# Mutations in a minibinder against a Catenovulum LicD family protein

The target was a LicD family protein from an unclassified Catenovulum, possibly a single domain of it.

Target sequence: MGGQHKLTGKVAEKALRMLSDVTFTLSKHKINYCLEGGTLLGIVRENRLLPWDDDLDITITEHQIPNLENALKSLPRKYRVRKRFYFTNHKAIKSGNLRLIRISNRKWYFLKGKVRMDIFVKYQDDNDYYWTVGSKKHYVIKSVPKDYYDNLTQYPFNGKSYSVPKNYKNYLTLRYSNWQQQVKKWNCLSGNNIILSHKNKHHGAAIK

Starting 70-residue minibinder: MTMQELIDKLYDIYEEQRAIYNKAKADLDALAEAHGGGSPEIKAAELQLNIIDTALEDFLDFIYDLHRAQ

Structure prediction before any mutation:
Amino acid sequence: MGGQHKLTGKVAEKALRMLSDVTFTLSKHKINYCLEGGTLLGIVRENRLLPWDDDLDITITEHQIPNLENALKSLPRKYRVRKRFYFTNHKAIKSGNLRLIRISNRKWYFLKGKVRMDIFVKYQDDNDYYWTVGSKKHYVIKSVPKDYYDNLTQYPFNGKSYSVPKNYKNYLTLRYSNWQQQVKKWNCLSGNNIILSHKNKHHGAAIK
Amino acid sequence: MTMQELIDKLYDIYEEQRAIYNKAKADLDALAEAHGGGSPEIKAAELQLNIIDTALEDFLDFIYDLHRAQ
């Protein structure tokens, strides 16, 4: 839920630029990625970034980490890059593991601009990938079958091509249930049919 | 107190400050929306919150550095 600026007007234009710049750079460095969350949903369902969304989301798996640092260093200097790490263990995820890369544009030298992207790192255990959403004390664990991230295809958008799960329709159904119907004024639930294993209770599910 | 206990307390402080920031940001965004994009006073407050946000990110990075140094 990071960003606080809706993807409209000039913010949307800069978000499209960031999406193109980052994904081009990842592909150039042979990093397999896919569109995620509201970014995937909006592009597939509506052929646009969703105006009520407030950030960009993409996914990489832990298997892409070895090439990641060189890709991040080659991003245009107008992008701020921050890393976030796990503090605790969650099945295949160990404390100290990379959780996400947060990219924002710059305003001036030291200020954040309004556009933000999260690159979530998904960790494999057996036949599933896992990640968490929320804070250290108030989080949910999400998972998907590994084939969604291991079998990718290209999807046309905005004159370019972006990587998505080959079975993106089933993926969206898993994440959002009735994703083909718009929820214009209500974002009640993010559509999370993922089994939550635990303890820290307040699940951060939200509908887009 | 152990080093891990100290790190946990620092992270708790970070989370508390992040929540205060998030509320202040939401309130300021609502005020800016009500006033059609914002007055000079609203823009000055937006700058202050941006600086605070950056400082919170730096604090979190420091906490991560301590955690990894263990």

All structures and binding effects described here were computed, and they would need confirming by experiment.

## N50S and R68A

N50S and R68A were examined together, and predicted binding was greatly diminished. In the binder's second helix, Asn50 had rested against the target's Leu111 and hydrogen-bonded to the Lys112 backbone, while Arg68 lay against the target's Phe85. The variant could not be placed reliably on the target. Shorter side chains may have given up both holds, though neither mutation could be blamed individually.

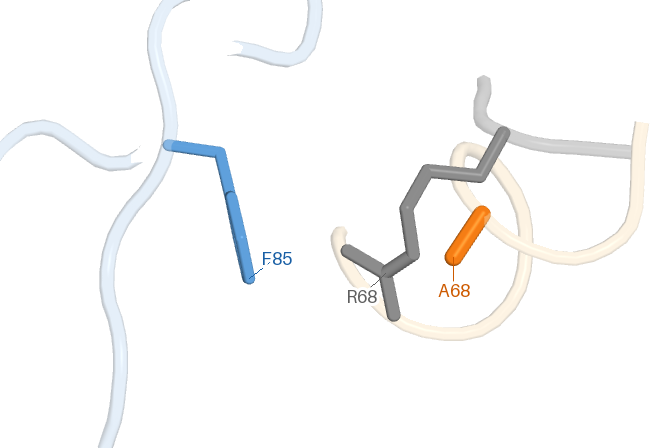
R68A beside the target's Phe85, with the old side chain in gray, the new one in orange and target residues in blue. Each close-up shows one of several predicted models, with close polar atoms joined by dashes; the text counts only contacts that most of the models share.

## E57Y and H67I

The E57Y and H67I form of the binder was predicted to grip far less tightly. In the second helix, Glu57 had formed salt bridges with the target's Arg80 and Lys112, and His67 had touched its Phe87 and hydrogen-bonded to its Ser95. No dependable bound structure emerged. Tyrosine removed a charge suited to this basic surface, and isoleucine removed a flat, hydrogen-bonding ring; either could have mattered.

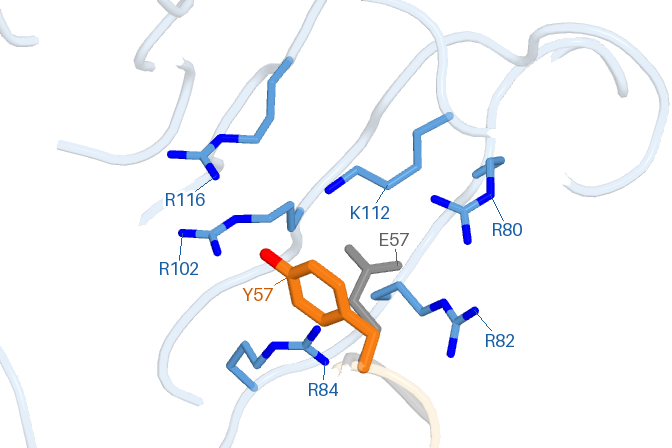
E57Y laid onto the earlier design's pose, near the target's Arg80, Arg82, Arg84, Arg102 and Lys112.

## D53N and D61F

With D53N and D61F, the modelled interaction lost much of the starting design's strength. Both aspartates had made salt bridges from the second helix, Asp53 to the target's Lys112 and Asp61 to its Arg82 and Arg84. The variant's position was uncertain, but neutralizing both plausibly weakened the charge match between the proteins.

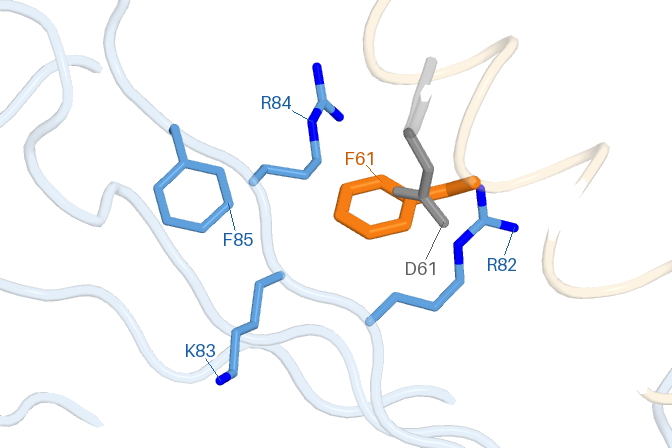
D61F with the target's Arg82, Lys83, Arg84 and Phe85.

## L47P and R68L

Next came L47P with R68L, which diminished predicted binding. The binder's Leu47 had only grazed the target's Leu111, and proline made no lasting contact. Leu68 kept the contact with the target's Phe85 and added Gly96, while the binder's Glu57 traded its salt bridge to Arg80 for one to Arg102. Proline lacks a backbone NH and may have disturbed the second helix, although its effect was not tested separately.

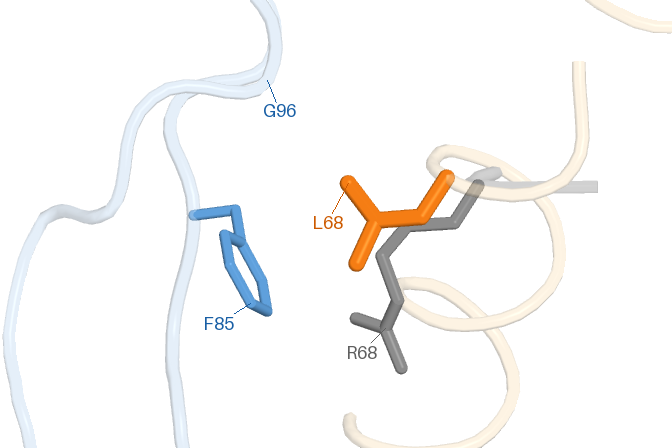
R68L beside the target's Phe85 and Gly96.

## D53G and L60M

The D53G and L60M binder was expected to hold the target much more loosely, and it had no trustworthy docking position. Glycine removed Asp53's salt bridge to the target's Lys112 and tends to destabilize helices. Methionine put a more flexible chain where Leu60 had leaned on the target's Arg84. Either change might have contributed.

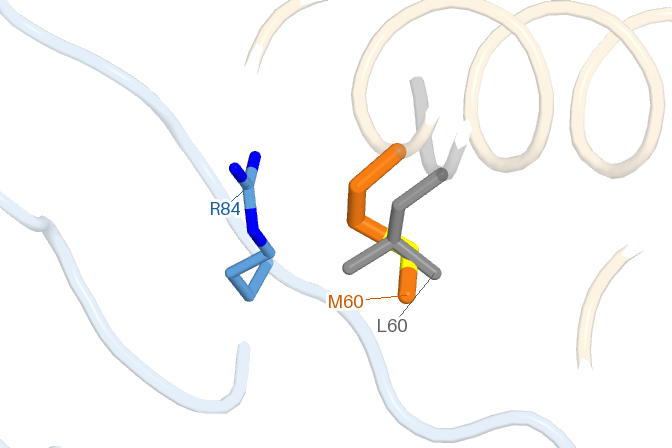
L60M next to the target's Arg84.

## N50D

The interaction made by the N50D variant was computed to be far weaker than that of the starting design. Aspartate is nearly the same shape as asparagine, but its charged side chain cannot donate a hydrogen bond. That may have cost Asn50's link to the backbone of the target's Lys112, though the bound structure was too uncertain to show it.

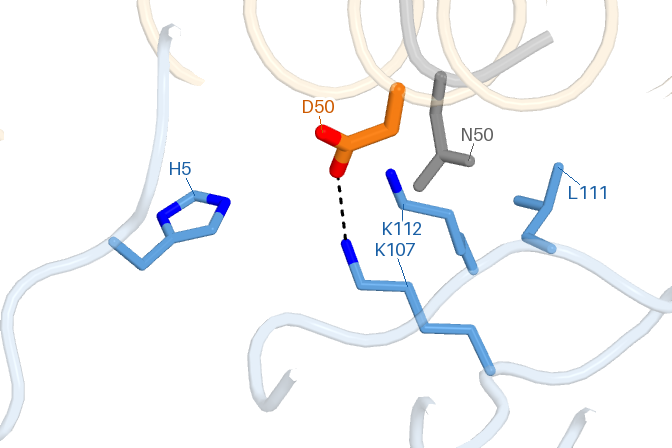
N50D among the target's His5, Lys107, Leu111 and Lys112.

## I7V and N50Q

When I7V and N50Q were examined, predicted binding fell sharply. Ile7, in the binder's first helix, had just brushed the target's Phe87, and valine is shorter. Glutamine preserved Asn50's amide but extended it, perhaps spoiling the fit by the target's Leu111 and Lys112. No reliable complex was available to check this, and the starting design remained the best so far.

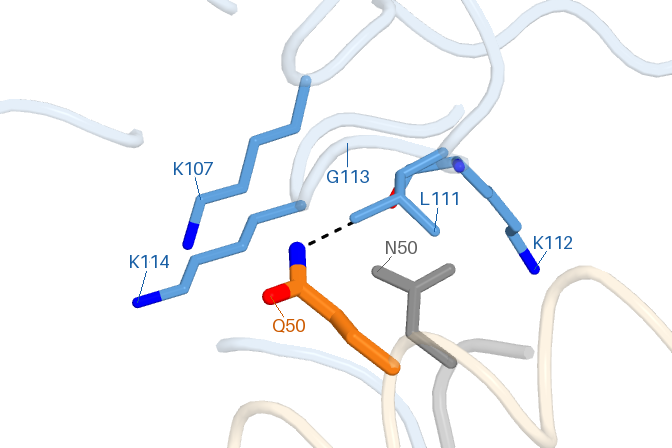
N50Q with the target's Lys107, Leu111, Lys112 and Lys114.

## N50D and H67F

The N50D and H67F form was predicted to grip more tightly, and it became the best design so far. Phe67 gave up histidine's hydrogen bond to the target's Ser95 but nestled against Tyr86, Phe87 and Gly96. Asp50 left the target's Leu111 and Lys112 for a salt bridge with Lys107, and the binder's Thr54 took over the vacated contacts. Some salt bridges from the binder's Glu57 and Asp58 disappeared, although Glu57 gained one to the target's Arg102.

Since N50D alone had fared badly, H67F made the difference in this background. A larger, nonpolar ring probably suited the aromatic patch better. Whether Asp50 helped once Phe67 was present remained unknown, and both were carried forward.

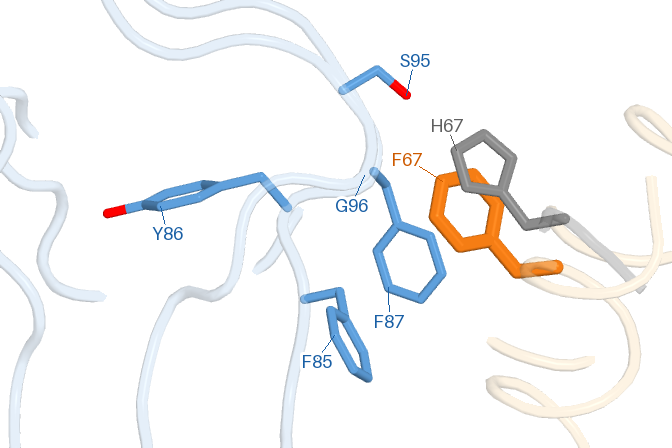
H67F with the target's Phe85, Tyr86, Phe87, Ser95 and Gly96.

## N22Y and D61E

With N22Y and D61E, the predicted interaction lost a great deal of strength against the best design so far. Asn22, in the first helix, had skimmed the target's Gly2 and Gly3, whereas tyrosine found no stable partner. Glu61 kept the salt bridge to the target's Arg84 but lost the one to Arg82, which paired with the binder's Asp58 instead. Aspartate's shorter reach may fit these arginines better, but the contacts did not fully explain so large a drop.

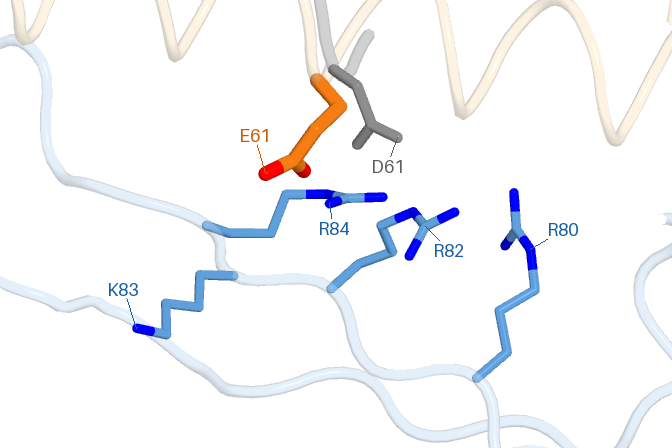
D61E among the target's Arg80, Arg82, Lys83 and Arg84.

## Y64D

Y64D was examined alone, and it diminished computed binding. Tyr64, in the second helix, had lain against the target's Arg84, Phe85 and Phe87 and hydrogen-bonded to the Phe85 backbone. Aspartate made only glancing contact with this strand, and the binder's Phe67 lost touch with the target's Gly96. New contacts elsewhere, including some to the target's Gln4, did not compensate. Even beside basic residues, this position apparently needed the ring's surface and reach more than a negative charge.

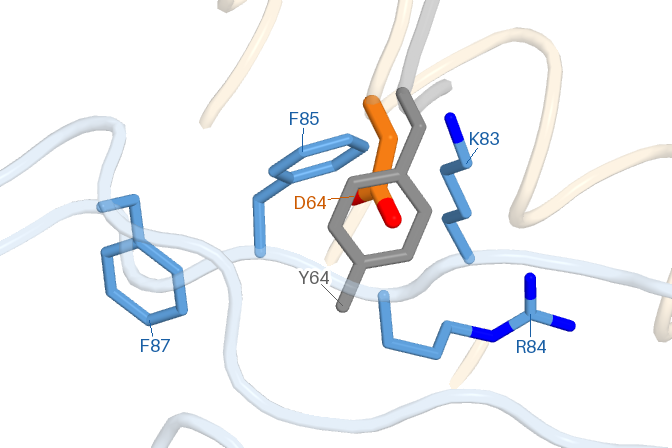
Y64D with the target's Lys83, Arg84, Phe85 and Phe87.

## D12Q and L60E

The binder carrying D12Q and L60E was predicted to grip far less tightly, with no credible placement on the target. Glutamine removed the charge that had paired Asp12, in the first helix, with the target's Lys137. Glutamate replaced Leu60's nonpolar contact with the target's Arg84 and added an acid close to the binder's Glu57 and Asp61. Both were plausible costs, and they could not be separated.

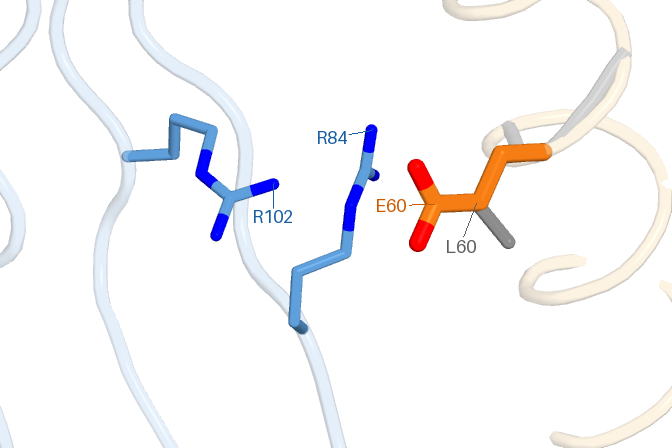
L60E laid onto the earlier design's pose, near the target's Arg84 and Arg102.

## Q4D and E16F

The modelled interaction of the Q4D and E16F variant gained strength, making it the best design so far. Neither position, both in the binder's first helix, contacted the target consistently before or after. Nearby, however, the binder's Ile7 settled against the target's Phe87, and Asp8 gained a salt bridge to the target's Lys137. The helix may have seated slightly differently, but the benefit could not be assigned to either mutation. Both were kept.

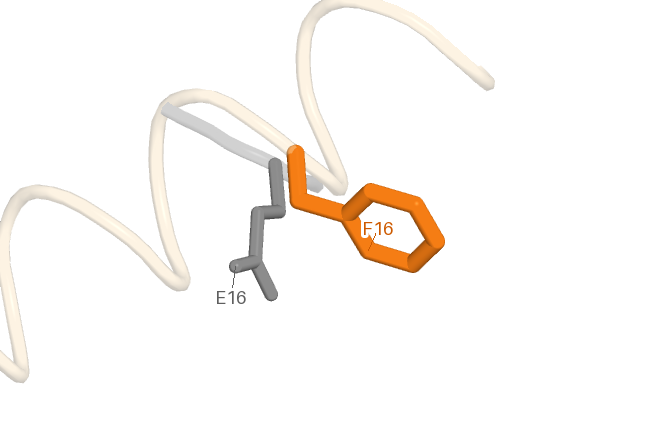
E16F, with no target residue close enough to be drawn.

## D65A

D65A was examined next, and it enhanced predicted binding, so it too was kept. Neither aspartate nor alanine at this second-helix position made steady contact with the target. Elsewhere, the binder's Leu47 came to rest on the target's Phe110 and Leu111, and its Lys25 on the target's Gln4. The binder's Ile51 let go of Leu111, and its Asp53 of Lys112. The effect was presumably indirect: alanine favors helices, and removing an acid may have eased repulsion with the binder's Asp61 one turn away.

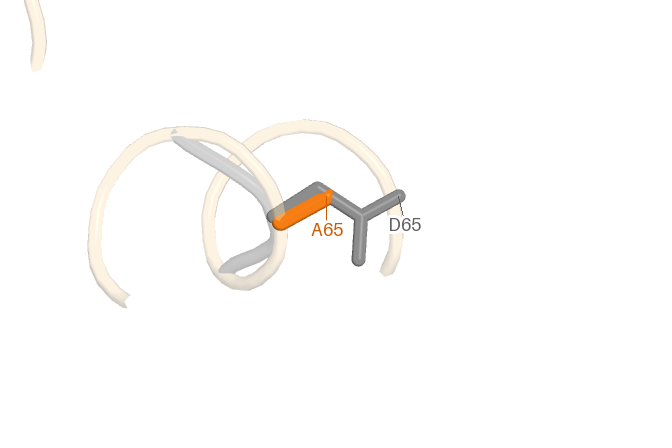
D65A, with no target residue near enough to be shown.

## A26G and F67A

The A26G and F67A form was expected to grip far less tightly than the best design so far. Ala67 still touched the target's Phe87 but no longer reached Tyr86 or Gly96. The binder shifted, its Leu47 leaving the target's Phe110 and Leu111, and its Arg18 approaching the like-charged Lys112 of the target. This fitted an anchoring role for Phe67, although glycine at position 26, which had no lasting target contact, could also have loosened the first helix.

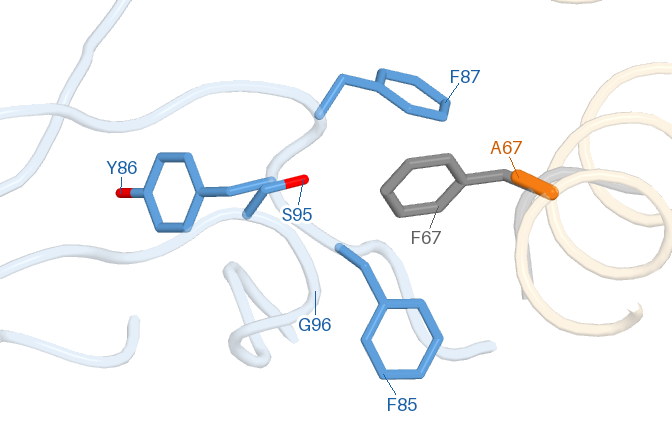
F67A with the target's Phe85, Tyr86, Phe87, Ser95 and Gly96.

## D53Y and R68W

With D53Y and R68W, the computed interaction lost strength, and the variant was not kept. The binder's Asp53 had by now paired with the target's Lys114; tyrosine instead hydrogen-bonded to Arg102 and leaned on Lys112. Trp68 lay against the target's Phe87, Ser95 and Gly96, giving up arginine's contact with Phe85 and its hydrogen bond to the Gly96 backbone. The binder moved, and its Asp8 and Asp12 lost their salt bridges to the target's Lys137, though Asp12 found Lys136. The bulky rings may have made their new contacts at the expense of the overall fit.

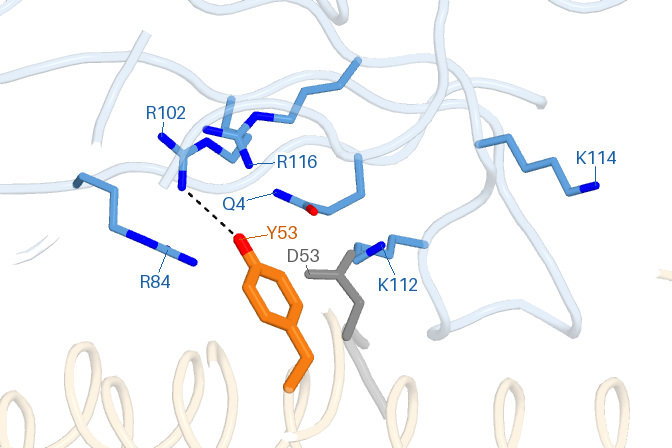
D53Y among the target's Arg84, Arg102, Lys112 and Lys114.

## The final design and what the target favors

The best design overall carried Q4D, E16F, N50D, D65A and H67F. It was predicted to bind far better than the starting design, with a confidently modelled interface.

Final sequence: MTMDELIDKLYDIYEFQRAIYNKAKADLDALAEAHGGGSPEIKAAELQLDIIDTALEDFLDFIYALFRAQ

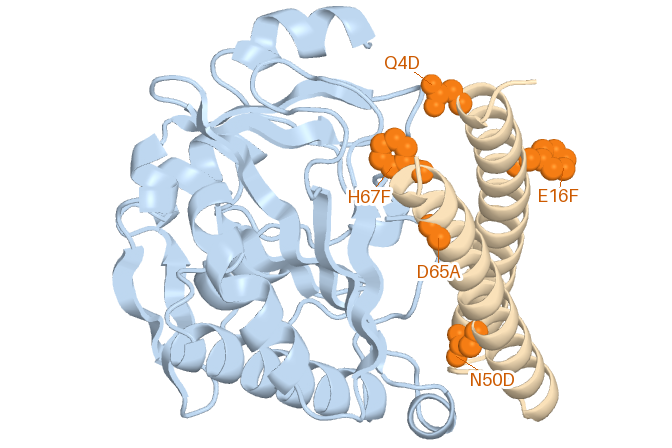
The whole final complex, with the target in pale blue, the binder in pale orange and the side chains that differ from the start as orange spheres.

The predictions favored aromatic side chains against the target's Phe85, Tyr86 and Phe87. The clearest evidence was for tyrosine at binder position 64 and phenylalanine at 67, with Tyr11 and Arg68 alongside. Leucine at 47 covered the target's Phe110 and Leu111, and leucine at 60 lay against its Arg84.

Around these, the predictions favored acids facing the target's basic residues. The binder's Glu57, Asp58 and Asp61 engaged the cluster of Arg80, Arg82, Arg84 and Arg102, while Asp53 paired with Lys114, and Asp8 and Asp12 with the Lys136–Lys137 loop. Asp50 ended up against the target's His5, Phe110 and Lys114, but aspartate there fared well only in designs with Phe67.

The predictions argued against shrinking the aromatic residues, neutralizing the interface acids, lengthening Asp61, replacing Leu60, or putting glycine or proline into the helices, although most of that evidence came from paired mutations. They did not favor acid everywhere: aspartate was worse than tyrosine at position 64, and worse than alanine at 65, just outside the interface.